The binder covers a tyrosine-rich patch of gamma-glutamylcyclotransferase from Candidatus Nitrosopelagicus sp., a surface assembled from helices, strands and the loops between them. The starting design is a helical minibinder of 86 residues.

Target: MNNPSKIMYFAYGSNLCIRQMDNRCPSNSKIGIGKLQGYRWIISARGYANVVKSSNDDVWGVIYEISMLDEEKLDVYEGVSTKCYLKDNLEILIDGKIENCLTYVDPVTDIGIPTSTYANVINEGLLDSKLPEQYVEKYLKPKITL

Starting design: MTAEEARDFLRYMLSEEEFEILMRVVRKVERQRGKEMGKELMEAFIEAMFLAGEEARQIIRDIGRKAGISPRDLRQLLEIIESMKQ

Every structure here is computed, as is every verdict on whether a change strengthens, weakens or preserves binding; nothing is measured. Each trial makes one swap in the binder and compares it with the reference, the best design so far.

What does K85I do in the binder's C-terminal tail?

Prediction: It is computed to be highly unfavorable. The lysine lies against target Y48, Y77, E78 and Y85 and hydrogen-bonds to the backbone of Y77. With isoleucine, the binder has no reliable placement. A short, branched hydrocarbon plausibly lacks both the reach and the polar tip this site uses.

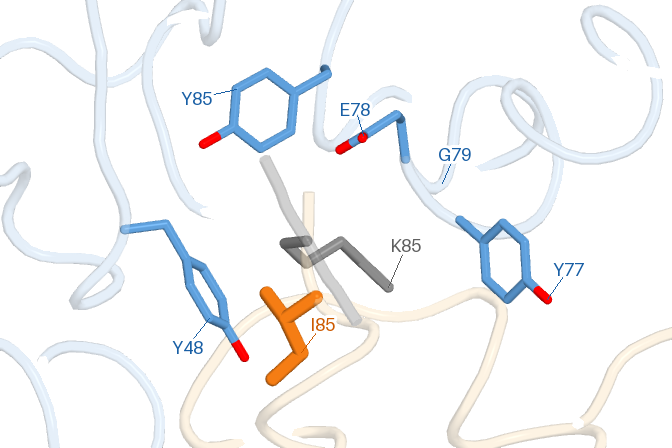
K85I laid onto the reference pose near target Y48, Y77, E78 and Y85, with the old side chain gray, the new one orange and target residues blue. These views use one predicted model apiece and draw its polar contacts as dashes; the discussion ignores those that don't recur across predictions.

How does Q86N fare at the very end of the chain?

Prediction: It outperforms the reference in silico. Glutamine hydrogen-bonds to target Y9 and the backbone of target Y12. Asparagine gives up those bonds for one to the Y12 side chain, while still nestling against target Y12 and Y85. The shorter amide may fit better, even though binder E82 and K85 each lose a contact. Q86N joins the reference.

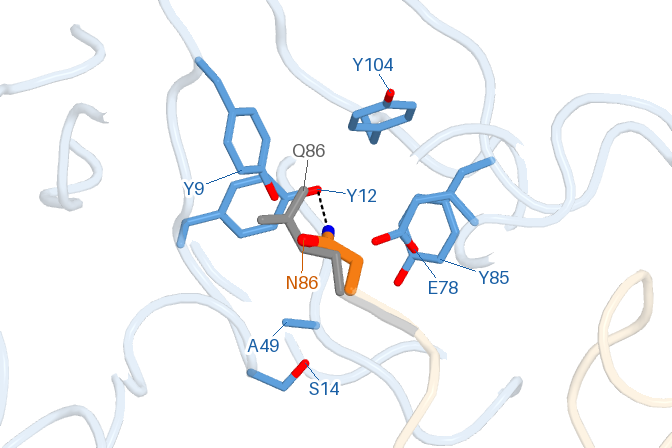
Q86N among target Y9, Y12, S14, E78 and Y85.

What about M84K, also in the tail?

Prediction: Predicted affinity is lower. Both side chains rest on target Y77, and the backbone bond to target R24 persists. Lysine, however, brings a positive charge close to that arginine, and repulsion may add to the cost of losing methionine's hydrophobic fit.

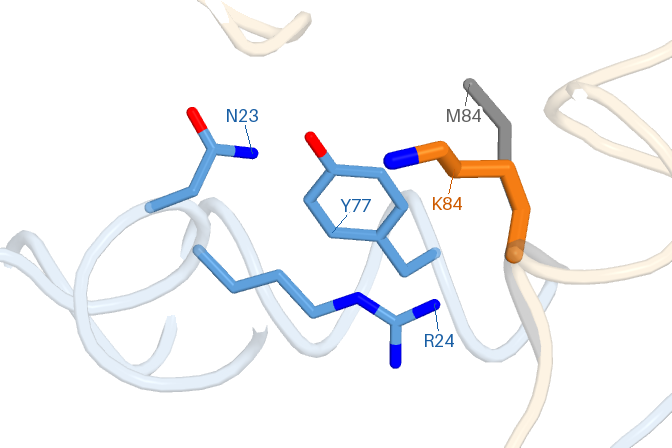
M84K beside target R24 and Y77.

What happens with L51F, in the loop after helix 3?

Prediction: The variant is predicted to bind much worse. Leucine sits against target T82, whereas phenylalanine leaves the complex without a dependable pose. The rigid ring may be too bulky here.

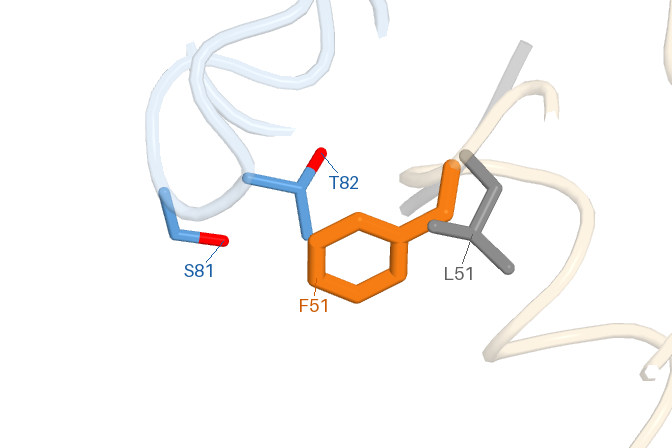
L51F laid onto the reference pose near target S81 and T82.

How does F9L in helix 1 affect binding?

Prediction: It is expected to hurt badly. The phenylalanine only grazes target V76, yet with leucine no convincing complex emerges. So faint a contact does not explain the loss; perhaps the ring supports the binder's own fold.

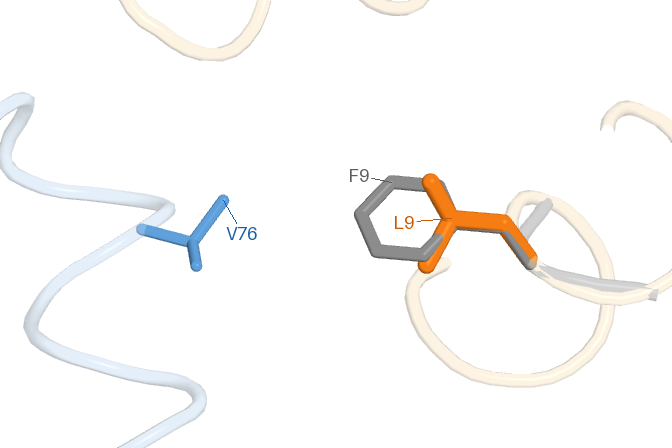
F9L near target V76.

What does M84V change in the tail?

Prediction: It underperforms in silico. Valine keeps the contact with target Y77 and the backbone bond to R24, so the contacts offer no clear cause. Since uncharged valine falls short as lysine does, methionine's combination of length and hydrophobicity probably matters.

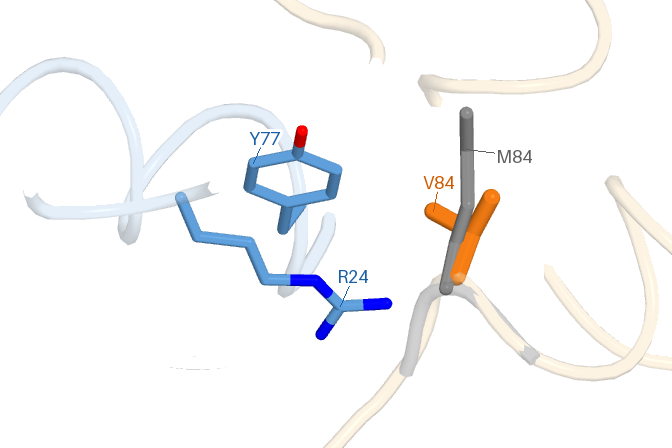
M84V beside target R24 and Y77.

How does N86T compare at the terminus?

Prediction: It is computed to be unfavorable. Threonine still touches target Y12 and Y85 and keeps the backbone bonds to S14, E78 and Y118, but its side chain bonds to E78 instead of Y12. Of the three residues tried here, only asparagine bonds to the Y12 side chain, which may explain its lead.

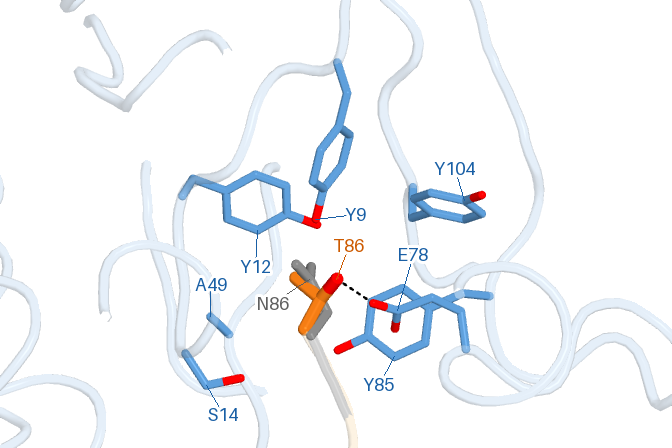
N86T among target Y12, S14, E78 and Y85.

What follows from E82R in helix 5?

Prediction: Predicted affinity is far lower. Glutamate leans on target T115, and with arginine the binder's position becomes uncertain. The swap both lengthens the side chain and reverses its charge, so either could be responsible.

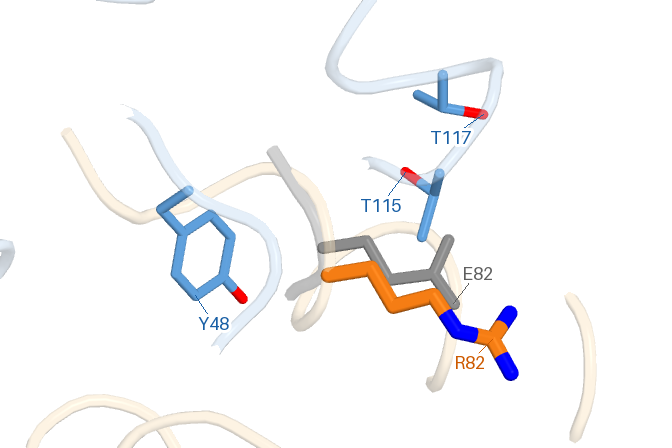
E82R near target Y48, T115 and T117.

What is the effect of K85Y in the tail?

Prediction: It underperforms by a wide margin in silico. Lysine's fit against target Y48, Y77 and E78 gives way to a complex that cannot be modelled with confidence. Tyrosine can donate a hydrogen bond, but its stiff, neutral ring seems a poor substitute for a flexible, charged chain.

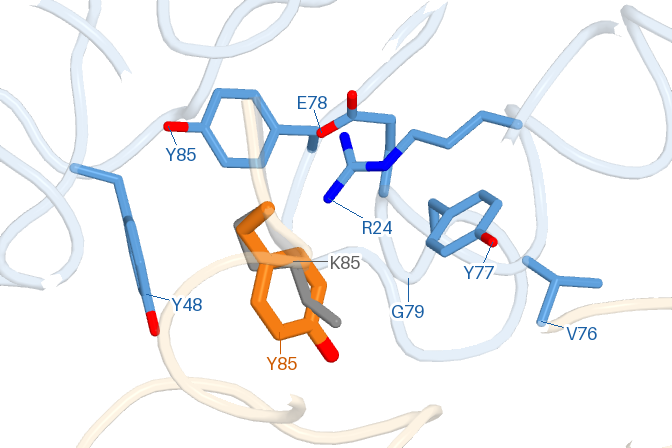
K85Y among target Y48, Y77, E78 and Y85.

And R57Y, on helix 4?

Prediction: This variant is predicted to bind better. Arginine only brushes target T115, while tyrosine settles against it and hydrogen-bonds to target Y48. Binder E82 also regains a bond to T117. A ring tipped with a hydroxyl appears well suited to spanning T115 and Y48. The reference now carries Q86N and R57Y.

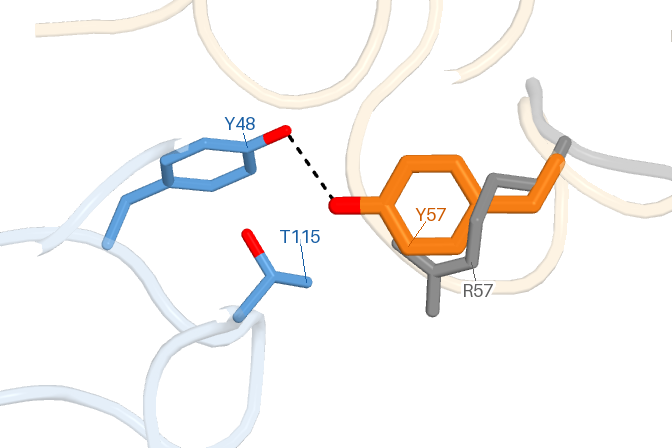
R57Y beside target Y48 and T115.

What does E79D do in helix 5?

Prediction: Predicted affinity is about the same. Aspartate retains the contact with target T117 and adds a hydrogen bond to it, and binder A52 now touches target Y48. The new bond may merely replace one with water. The reference keeps E79.

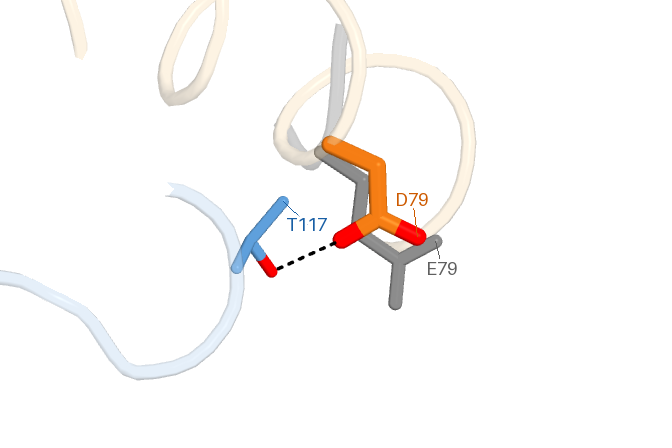
E79D next to target T117.

How does G53A play out in the loop before helix 4?

Prediction: It is computed to be roughly neutral. Glycine hardly meets target R46 and Y48; alanine presses on R46 and makes a backbone bond to Y48. Binder A52 and K85 gain contacts too, but E82 loses its backbone bond to target Y48 and N86 a bond to the backbone of target A49. The changes seem to cancel, and glycine stays.

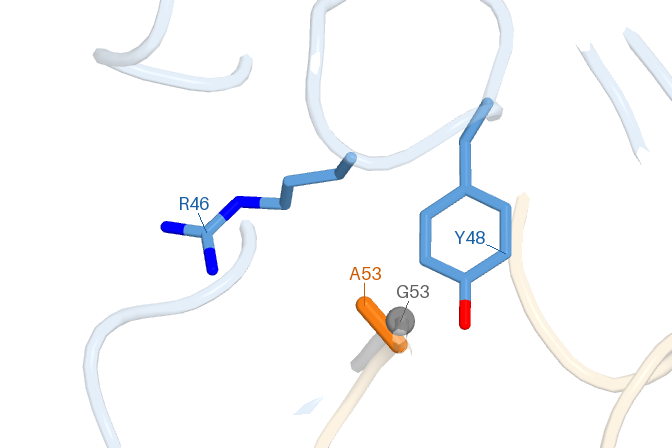
G53A beside target R46 and Y48.

Where does E82Q leave the design?

Prediction: It performs on a par with the reference in silico. Like glutamate, glutamine lies against target T115 and T117, hydrogen-bonds to T117 and keeps the backbone bond to Y48. The negative charge therefore looks dispensable when the shape is preserved. The swap is not carried forward.

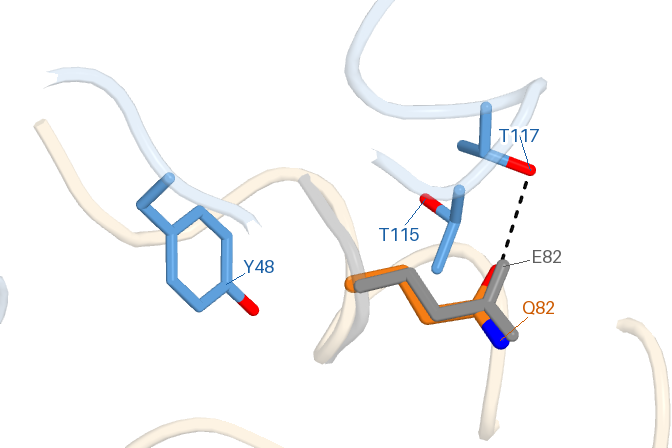
E82Q near target Y48, T115 and T117.

What does F9L do now that the reference includes R57Y?

Prediction: It is again predicted to bind much worse. The light touch on target V76 disappears, and leucine finds no lasting partner. Binder Y12 picks up target L69, while binder L51 loses T82 and E82 loses its backbone bond to Y48. These scattered shifts suggest that F9 helps hold other parts of the binder in position.

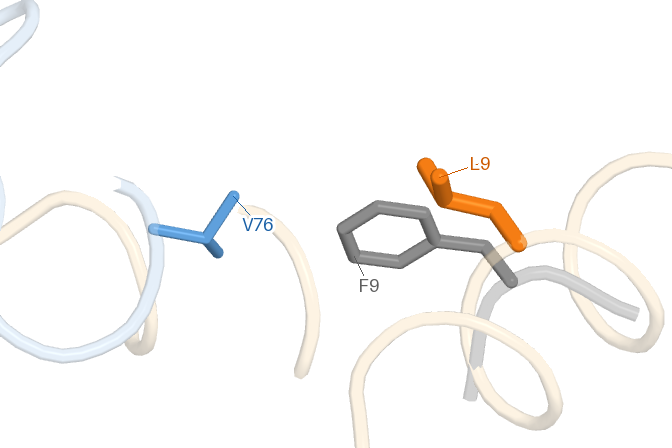
F9L beside target V76.

What comes of F50V in helix 3?

Prediction: It is expected to help. Phenylalanine rests on target V76, whereas valine rests on T82, keeping the backbone bond to that residue. Binder K85 also recovers its contact with target Y85. The smaller side chain may let this end of the helix sit closer to the T82 loop. F50V enters the reference alongside R57Y and Q86N.

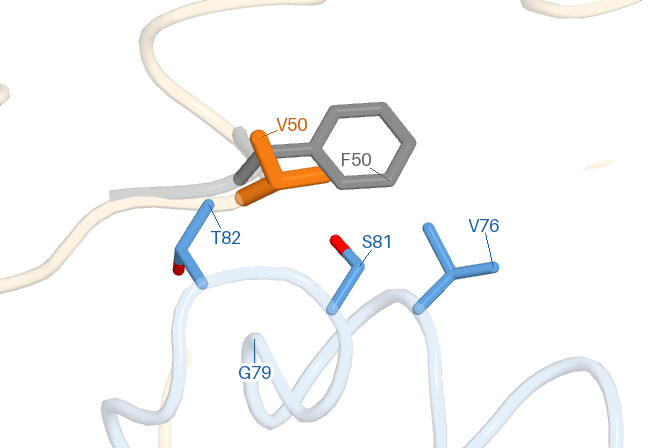
F50V near target V76, S81 and T82.

How does S15N fare in the loop after helix 1?

Prediction: Predicted affinity is lower. Serine and asparagine both touch target N23, so the contacts leave the drop unexplained. The small serine may simply suit this loop better.

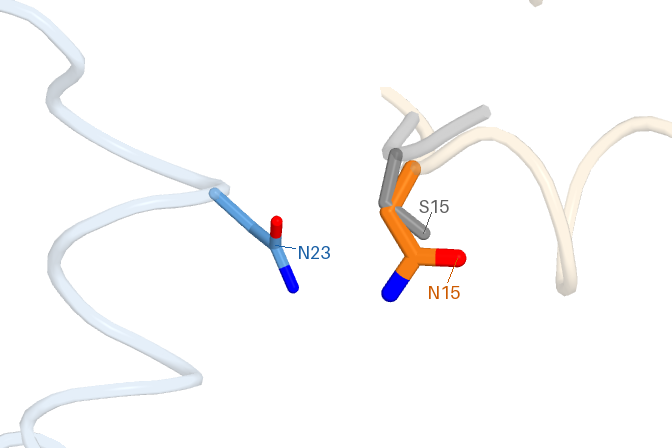
S15N next to target N23.

What happens with K85Q in the tail?

Prediction: It is expected to hurt severely. Lysine lies among target Y48, Y77, E78 and Y85, bonded to the Y77 backbone, but glutamine yields no trustworthy pose despite being flexible and polar. Together with isoleucine and tyrosine, this suggests a need for lysine's reach and positive charge, which would suit aromatic rings and a nearby glutamate.

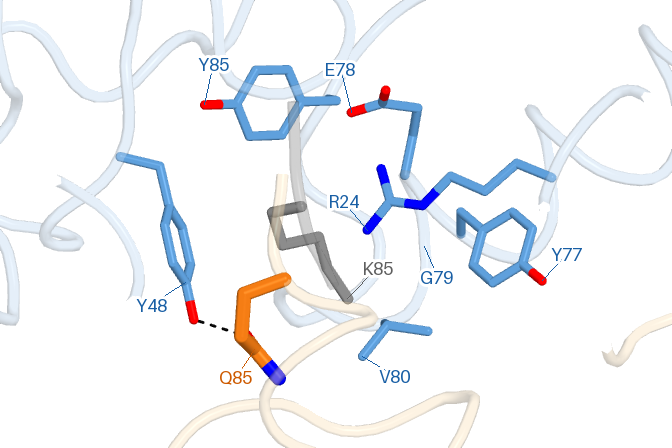
K85Q among target Y48, Y77, E78 and Y85.

What is the effect of E82D in helix 5?

Prediction: It is computed to be strongly unfavorable. Aspartate touches and hydrogen-bonds to target T115, but loses glutamate's hold on T117 and the backbone bond to Y48. Binder M84 also slips off target Y77, and new contacts from binder G53 and K85 do not compensate. With glutamine tolerated and both arginine and aspartate costly, length seems to matter more here than negative charge.

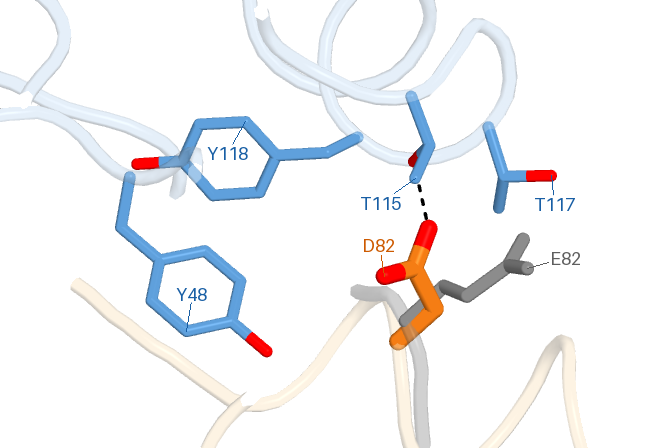
E82D near target Y48, T115, T117 and Y118.

The best design overall carries F50V, R57Y and Q86N. It is predicted to bind far better than the starting design, and its interface is modelled with confidence.

Final design: MTAEEARDFLRYMLSEEEFEILMRVVRKVERQRGKEMGKELMEAFIEAMVLAGEEAYQIIRDIGRKAGISPRDLRQLLEIIESMKN

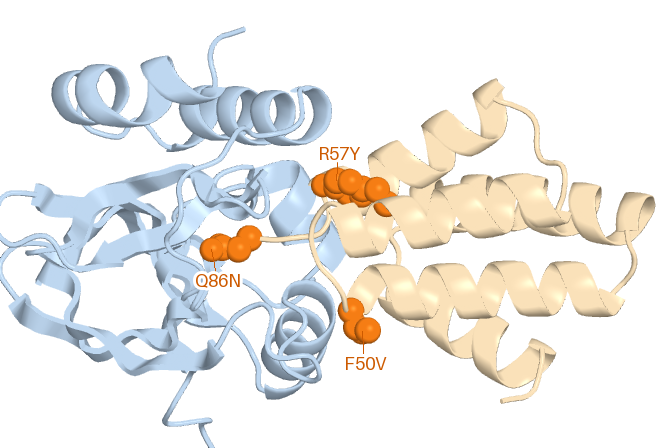
The final complex, with the target pale blue, the binder pale orange and the side chains that differ from the start as orange spheres.

For this target, the predictions favor a binder whose tail fits among the tyrosines. That means lysine at 85 against target Y48, Y77, E78 and Y85, a long hydrophobic methionine at 84 on Y77, and a short amide at 86 bonding to target Y12. Backbone bonds from the tail to target S14, R24, E78 and Y118 complete this anchor.

Around it, they favor glutamate or glutamine at binder position 82 to reach target T115 and T117, tyrosine at 57 to link T115 and Y48, and valine at 50 with leucine at 51 against T82. Binder Y12 and M13 cover the target helix bearing K73, V76 and Y77, though neither is varied here. Positions 53 and 79 accept the conservative swaps tried.

The predictions argue against replacing binder K85, M84 or S15, changing the length of residue 82, putting a ring at 51, or placing a positive charge beside target R24. They also favor keeping binder F9, whose computed importance far exceeds its slight contact with the target.